Biochemist: A tryptophan in a helix near the target's C-terminus stands out at this site, with a phenylalanine a turn away. The target is an ABC transporter ATPase from a Flammeovirgaceae bacterium, possibly just one domain of it.

Its sequence is: MYVQLDKISGNARCWIYTLENVNRNVSEEINKFLTKLCENWMTHGQPVKASYKIYNDSYIILFAEKSISGCSIDDTNRSIREKLNDLSIGIMPNSKIGIFNDEKIVYYDRLSLINKLKEREILNTDKMINTTVQTKDEYDKKWIVEINKSWLVNFIK

Our 65-residue minibinder starts as: MRKFTKEEREALKRIAKAAGMDEEAVLAGAESESEDDSDSAFIHLMQGIKDEDLLKELIEILEAN

Predicted structure:
């Protein structure tokens, strides 16, 4: 059951997909697909209150309020991957961390990013996309954080 | 889905202990048939460790599998 994002509980789980090679305007088609996916989402024969966010044409964040079975989210993941593949849009590995460089997001491997922080090519006050958020409340509070407020701070002291 | 060697399983247990997590629960999650459960286990491990050598070891395990 699709609901507006501001109506989703703070305890709702979220899942993040980092998009790759979005070089055409396919946002309308992705919005229609995700709205229909949320409208039709069922777990244990019950409708799921669900919503989504497309952030910066680079991320899909999916939200669901009920305890979702591993099988239900794996089926949903498969549907999203199939739809994106039909649109020639890739999904970037979860190992990649997005860092803001001015208004653009640049992606780094975890160890490469730590080295650049030690070398001061990237500053610990630079902002990162925090794809480790797992709830709506965490998304609202911690989606964009300074690197010094993230788990990465443990490796640059 | 992911299959770990004996050495990799021992490393995951050490890393789980260092992160203050239950060793067998972490292994069960990491070896889960559910991709979401497996990915969540690795995310929680990375957030819980403070030792760069353990982080490198964890990343090597993840990339090998």
């Amino acid at each position: 059951m699709y609901v507006q994002l501001d109506k989703i509980s703070g305890n709702a789980r979220c899942w993040i997909y980092t998009l790759e090679n979005v070089n055409r305007n396919v946002s309308e088609e992705i919005n229609k697909f995700l709205t229909k996916l949320c409208e039709n989402w069922m777990t244990h024969g019950q409708p799921v209150k669900a919503s989504y966010k497309i952030y910066n044409d680079s991320y899909i964040i999916l939200f669901a309020e009920k305890s979702i079975s591993g099988c239900s989210i794996d089926d949903t993941n498969r549907s999203i991957r199939e739809k994106l593949n039909d649109l020639s849009i890739g999904i970037m590995p979860n190992s990649k961390i997005g860092i803001f460089n001015d208004e653009k997001i640049v992606y780094y491997d975890r160890l490469s990013l730590i080295n650049k922080l030690k070398e001061r090519e990237i500053l610990n006050t630079d902002k990162m996309i925090n794809t480790t958020v797992q709830t709506k409340d965490e998304y609202d509070k911690k989606w964009i954080v300074e690197i010094n407020k993230s788990w990465l701070v443990n490796f640059i002291k | 889905m992911r299959k770990f060697t004996k050495e990799e399983r021992e490393a995951l247990k050490r890393i789980a202990k260092a992160a203050g997590m239950d060793e067998e629960a972490v292994l069960a999650g990491a070896e889960s048939e559910s991709e979401d459960d497996s990915d969540s286990a690795f995310i929680h491990l990375m957030q819980g460790i403070k030792d760069e050598d353990l982080l490198k070891e964890l990343i090597e395990i993840l990339e090998a599998n």

Structural biologist: That tryptophan is the target's W151, and the binder faces the site with helices 3 and 4. All the structures and binding effects we discuss are computed, not measured.

Biochemist: In helix 3, the binder's Q47 rests against W151 and hydrogen-bonds to the target's T132. What does Q47N do?

Structural biologist: It is predicted to be deleterious, so the starting design stays the current lead. The binder has no reliable placement, perhaps because the shorter amide cannot reach T132.

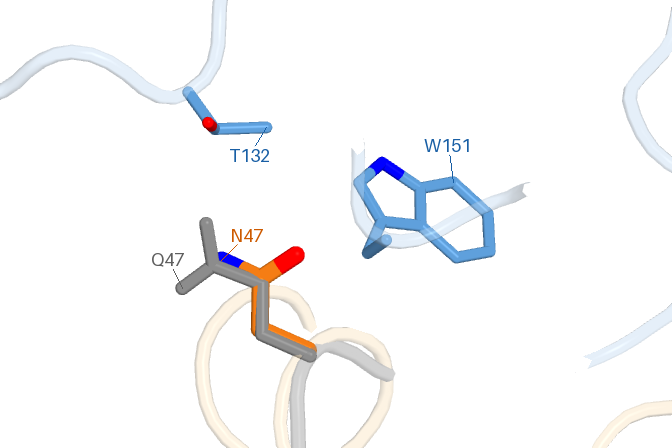
Q47N overlaid on the earlier pose near T132 and W151, with the old side chain gray, the new one orange and target residues blue. Here and below, any dashes link polar atoms that lie close in one sampled model; some don't hold up in repeat predictions, and the text doesn't count them.

Biochemist: And D36K+S40L+Q47N, all in helix 3? D36 forms a salt bridge with the target's R13, hydrogen-bonds to W15 and touches I73, while S40 hydrogen-bonds to Q134.

Structural biologist: This design is expected to enhance affinity and becomes the current lead. K36 lies against the target's W15 and Y17 and hydrogen-bonds to the I16 backbone, while the binder's D37 takes over the R13 salt bridge. L40 meets T132 and Q134, and N47 hydrogen-bonds to R110 and W151. The binder's I43 moves from T132 to N94, and I59 leaves R110. Asparagine apparently suits this rearranged interface, though we cannot divide the credit among the replacements.

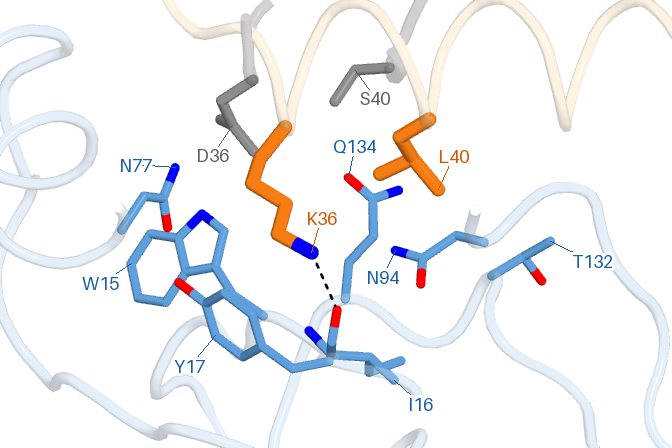
D36K and S40L, with target residues including W15, Y17, T132 and Q134.

Biochemist: What about E33D+E35K+L62I? The binder's loop residue E33 grazes the target's D74, E35 in helix 3 grazes D74 and R81, and L62 in helix 4 has no lasting contact.

Structural biologist: The combination is computed to be strongly unfavorable and is dropped. No clear binding mode emerges. Lysine near R81 could be repelled, but such faint contacts explain little.

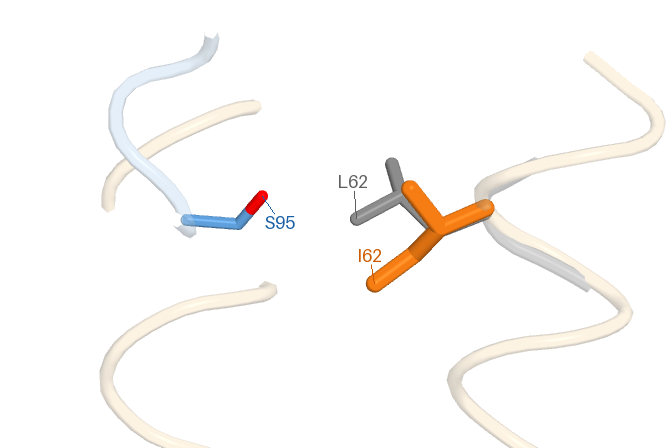
L62I overlaid on the earlier pose, near the target's S95.

Biochemist: K36 sits against the target's W15 and Y17 and bonds to the I16 backbone. How does K36E fare?

Structural biologist: It is predicted to impair binding severely, so K36 stays. The placement becomes uncertain. Glutamate cannot donate a hydrogen bond and probably suits those rings less well. The starting design accommodates aspartate here, but with different contacts.

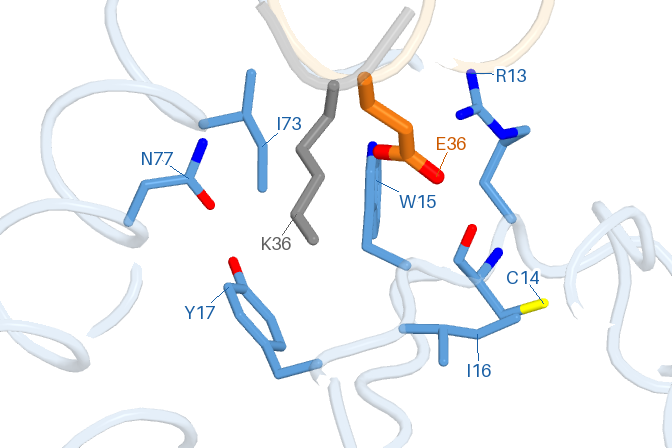
K36E overlaid on the earlier pose, with target residues including W15, I16 and Y17.

Biochemist: N47 hydrogen-bonds to the target's R110 and W151. What happens with N47E?

Structural biologist: That design is less likely to bind, by the model, and we keep N47. E47 touches T132 and W151, and the binder's I43 regains T132, but the hydrogen bonds at 47 disappear. The short amide seems to fit here in a way that a nearby arginine's attraction for glutamate cannot replace.

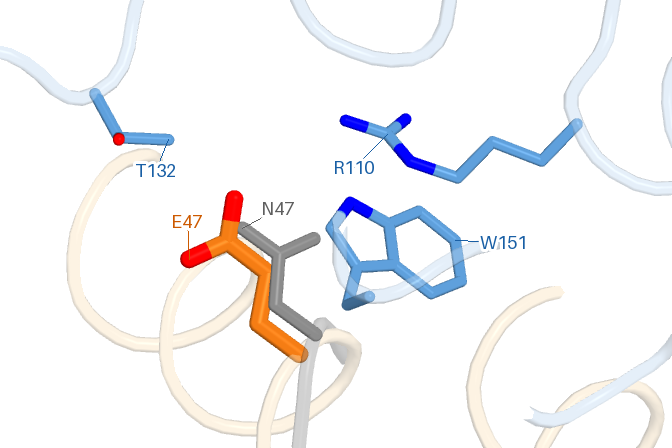
N47E beside the target's R110, T132 and W151.

Biochemist: In helix 4, E52 forms a salt bridge with the target's K118 and touches F155. What does E52W bring?

Structural biologist: It is expected to reduce affinity and is not carried forward. The binder adopts a different pose, with W52 against the target's N94 and T131. The large ring may not fit beside F155.

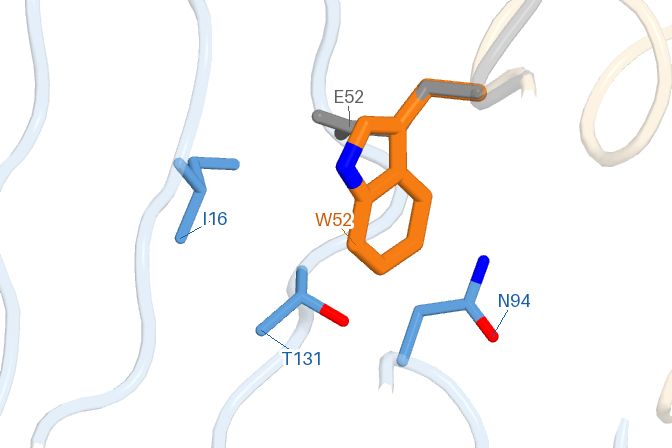
E52W with the old binder overlaid on the new pose, near the target's I16, N94 and T131.

Biochemist: K50, in the loop between helices 3 and 4, leans on the target's N154. How about K50Y?

Structural biologist: Tyrosine is predicted to be highly deleterious, leaving the current lead unchanged. The binder finds no convincing position. A rigid ring may fit this spot less easily than a flexible lysine.

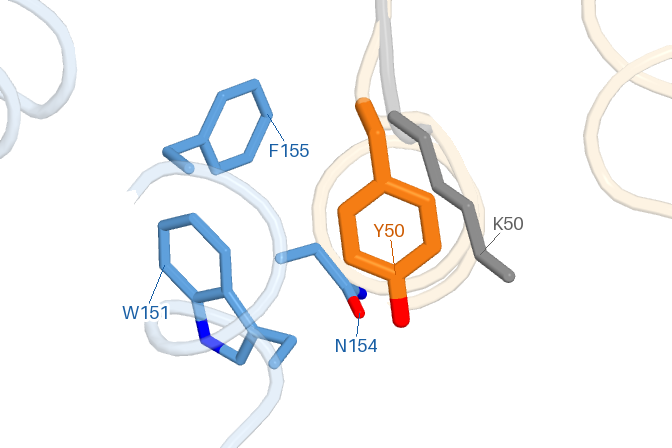
K50Y overlaid on the earlier pose, near the target's W151, N154 and F155.

Biochemist: Take I43E+K56D+L62M. I43 touches the target's N94, K56 in helix 4 lies against L111, and L62 makes no stable contact.

Structural biologist: Together they are computed to be very unfavorable, and none is kept. The complex is poorly defined. Carboxylates may be costly where hydrocarbon chains meet the target, although no single replacement can be blamed.

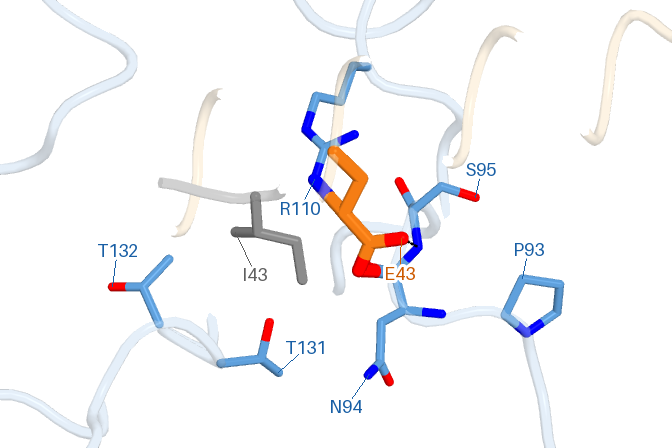
I43E among target residues including N94, S95 and R110.

Biochemist: A25, in helix 2, has no persistent contact with the target. Does A25E matter?

Structural biologist: It is predicted to be neutral, and A25 remains. Glutamate makes no lasting contact either, which probably explains the indifference.

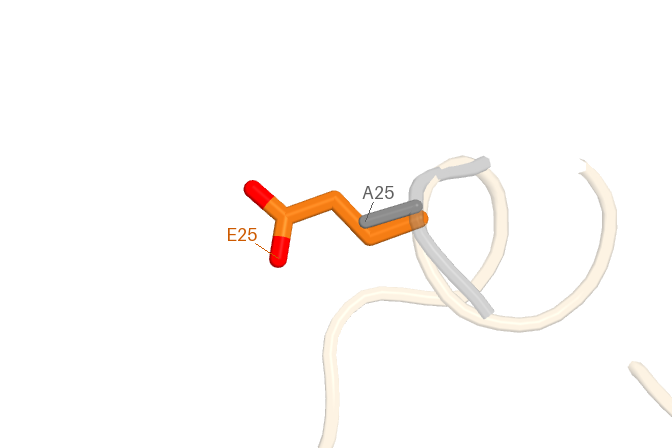
A25E, with no target residue near enough to draw.

Biochemist: Back to K50 and its contact with the target's N154. What about K50P?

Structural biologist: With proline the design is far less likely to bind, by the model, so lysine stays. No dependable pose appears. Proline constrains the loop and, like tyrosine, lacks the charged, flexible chain this position may need.

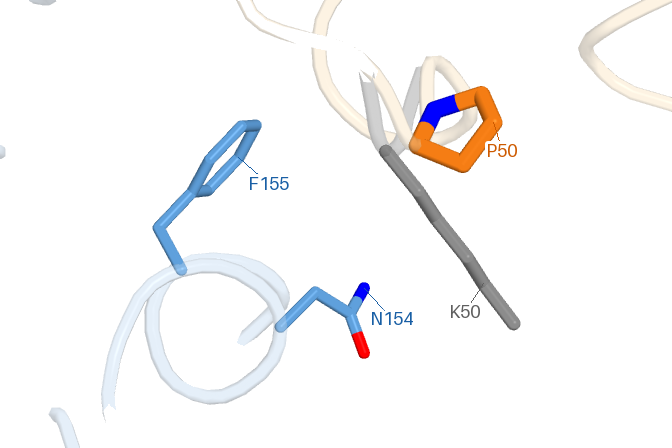
K50P overlaid on the earlier pose, near the target's N154 and F155.

Biochemist: And I43M+M46K+L55A? I43 and M46 in helix 3 meet the target's N94 and R110 respectively, and L55 in helix 4 meets L111.

Structural biologist: That set is expected to reduce affinity sharply and is discarded. The docking is unresolved. Lysine brings positive charge toward R110, and alanine removes nonpolar bulk beside L111; either could contribute, as could the methionine.

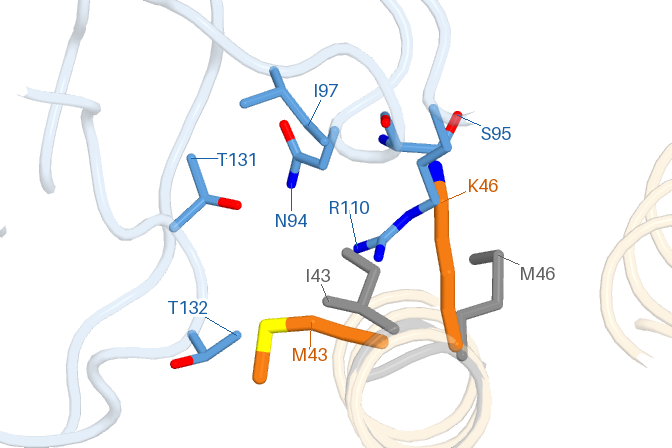
I43M and M46K overlaid on the earlier pose, with target residues including N94, S95 and R110.

Biochemist: D39 is in helix 3 but has no consistent partner on the target. What does D39E do?

Structural biologist: It is predicted to improve binding and joins the current lead. E39 nestles against the target's loop residue N94, hydrogen-bonding to both its backbone and its side chain, and the binder's K36 gains contact with N77. The charge is unchanged, so the extra methylene probably supplies the necessary reach.

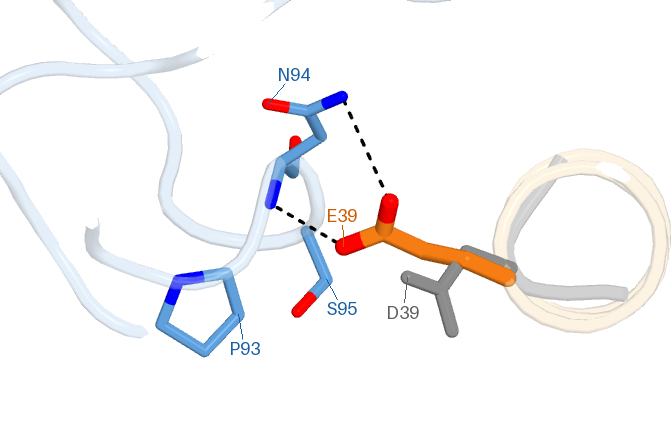
D39E beside the target's P93, N94 and S95.

Biochemist: Next door, L40 rests on the target's T132 and Q134. How does L40Q compare?

Structural biologist: It is computed to be strongly unfavorable, so we retain L40. Q40 only brushes the target's R13, while the binder's E39 loses a hydrogen bond to N94 and its H44 loses contact with T132. Leucine seems to seat this stretch of helix, supporting its neighbors' contacts as well.

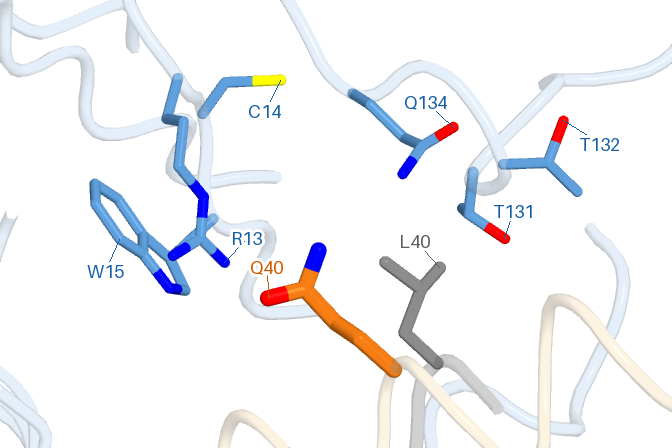
L40Q, with target residues including R13, T132 and Q134.

Biochemist: Consider K36N+D37E+L40V. K36 contacts the target's W15, I16, Y17 and N77, D37 pairs with R13, and L40 covers T132 and Q134.

Structural biologist: This design is predicted to impair binding greatly and is set aside. Its position on the target is unclear. Shortening residues 36 and 40 could sacrifice packing, and lengthening 37 could misalign the salt bridge, but their effects are not separable.

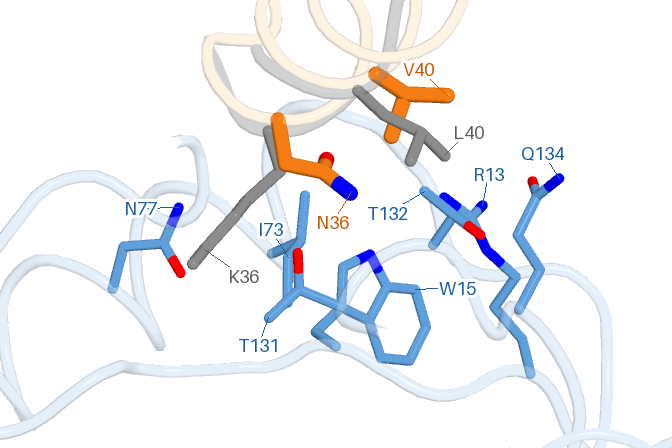
K36N and L40V overlaid on the earlier pose, with target residues including R13, W15, T132 and Q134.

Biochemist: E52 still pairs with the target's K118 and touches F155. What about E52L?

Structural biologist: Leucine is predicted to be beneficial and enters the current lead. L52 keeps the F155 contact, although the salt bridge goes and the binder's L55 loses a contact with R110. A moderate-sized nonpolar side chain probably suits F155 better than either charged glutamate or bulky tryptophan, and an exposed salt bridge is often worth little.

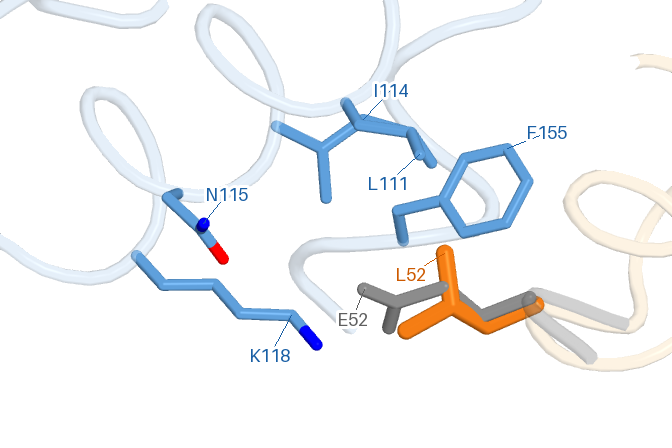
L52 in place of E52, with target residues including K118 and F155.

Biochemist: The binder's loop residue I49 just skims the target's F155. What does I49V change?

Structural biologist: Its effect is computed to be negligible, and I49 stays. Valine skims F155 too, so the missing methyl group apparently matters little.

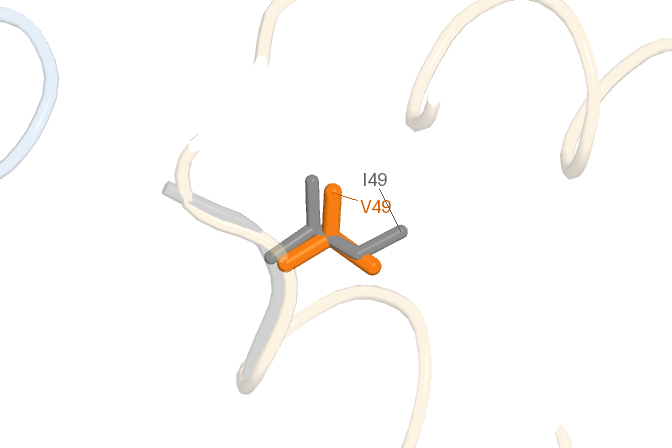
I49V, with no target residue close enough to show.

Biochemist: Which design comes out best overall?

Structural biologist: The one carrying D36K+D39E+S40L+Q47N+E52L. It is far more likely to bind than the starting design, by the model, and its interface is predicted with confidence.

Its sequence is: MRKFTKEEREALKRIAKAAGMDEEAVLAGAESESEKDSELAFIHLMNGIKDLDLLKELIEILEAN

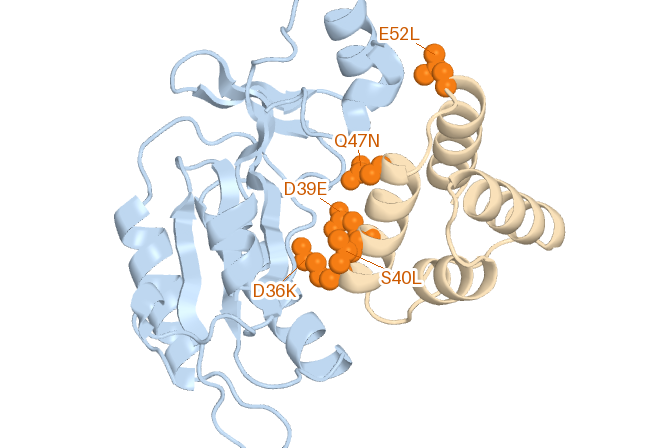
The final complex, with the target pale blue, the binder pale orange and side chains that differ from the start as orange spheres.

Biochemist: So what does this target want from a binder?

Structural biologist: Along the binder's helix 3, the predictions favor lysine at 36 against the target's W15 and Y17, glutamate at 39 to reach N94, leucine at 40 over T132 and Q134, and asparagine at 47 for R110 and W151, provided K36 and L40 accompany it. Beyond that helix, they favor a flexible lysine at 50 beside N154 and leucine at 52 against F155.

Other contacts appear in the model without being tested singly. The binder's E35 and D37 pair with the target's R81 and R13; I43, H44 and M46 meet N94, T132 and R110 respectively; and L55, K56 and I59 gather around L111.

Positions 25 and 49 tolerate the replacements tried. The predictions argue against glutamate at 36 or 47, glutamine at 40, tyrosine or proline at 50, and tryptophan at 52.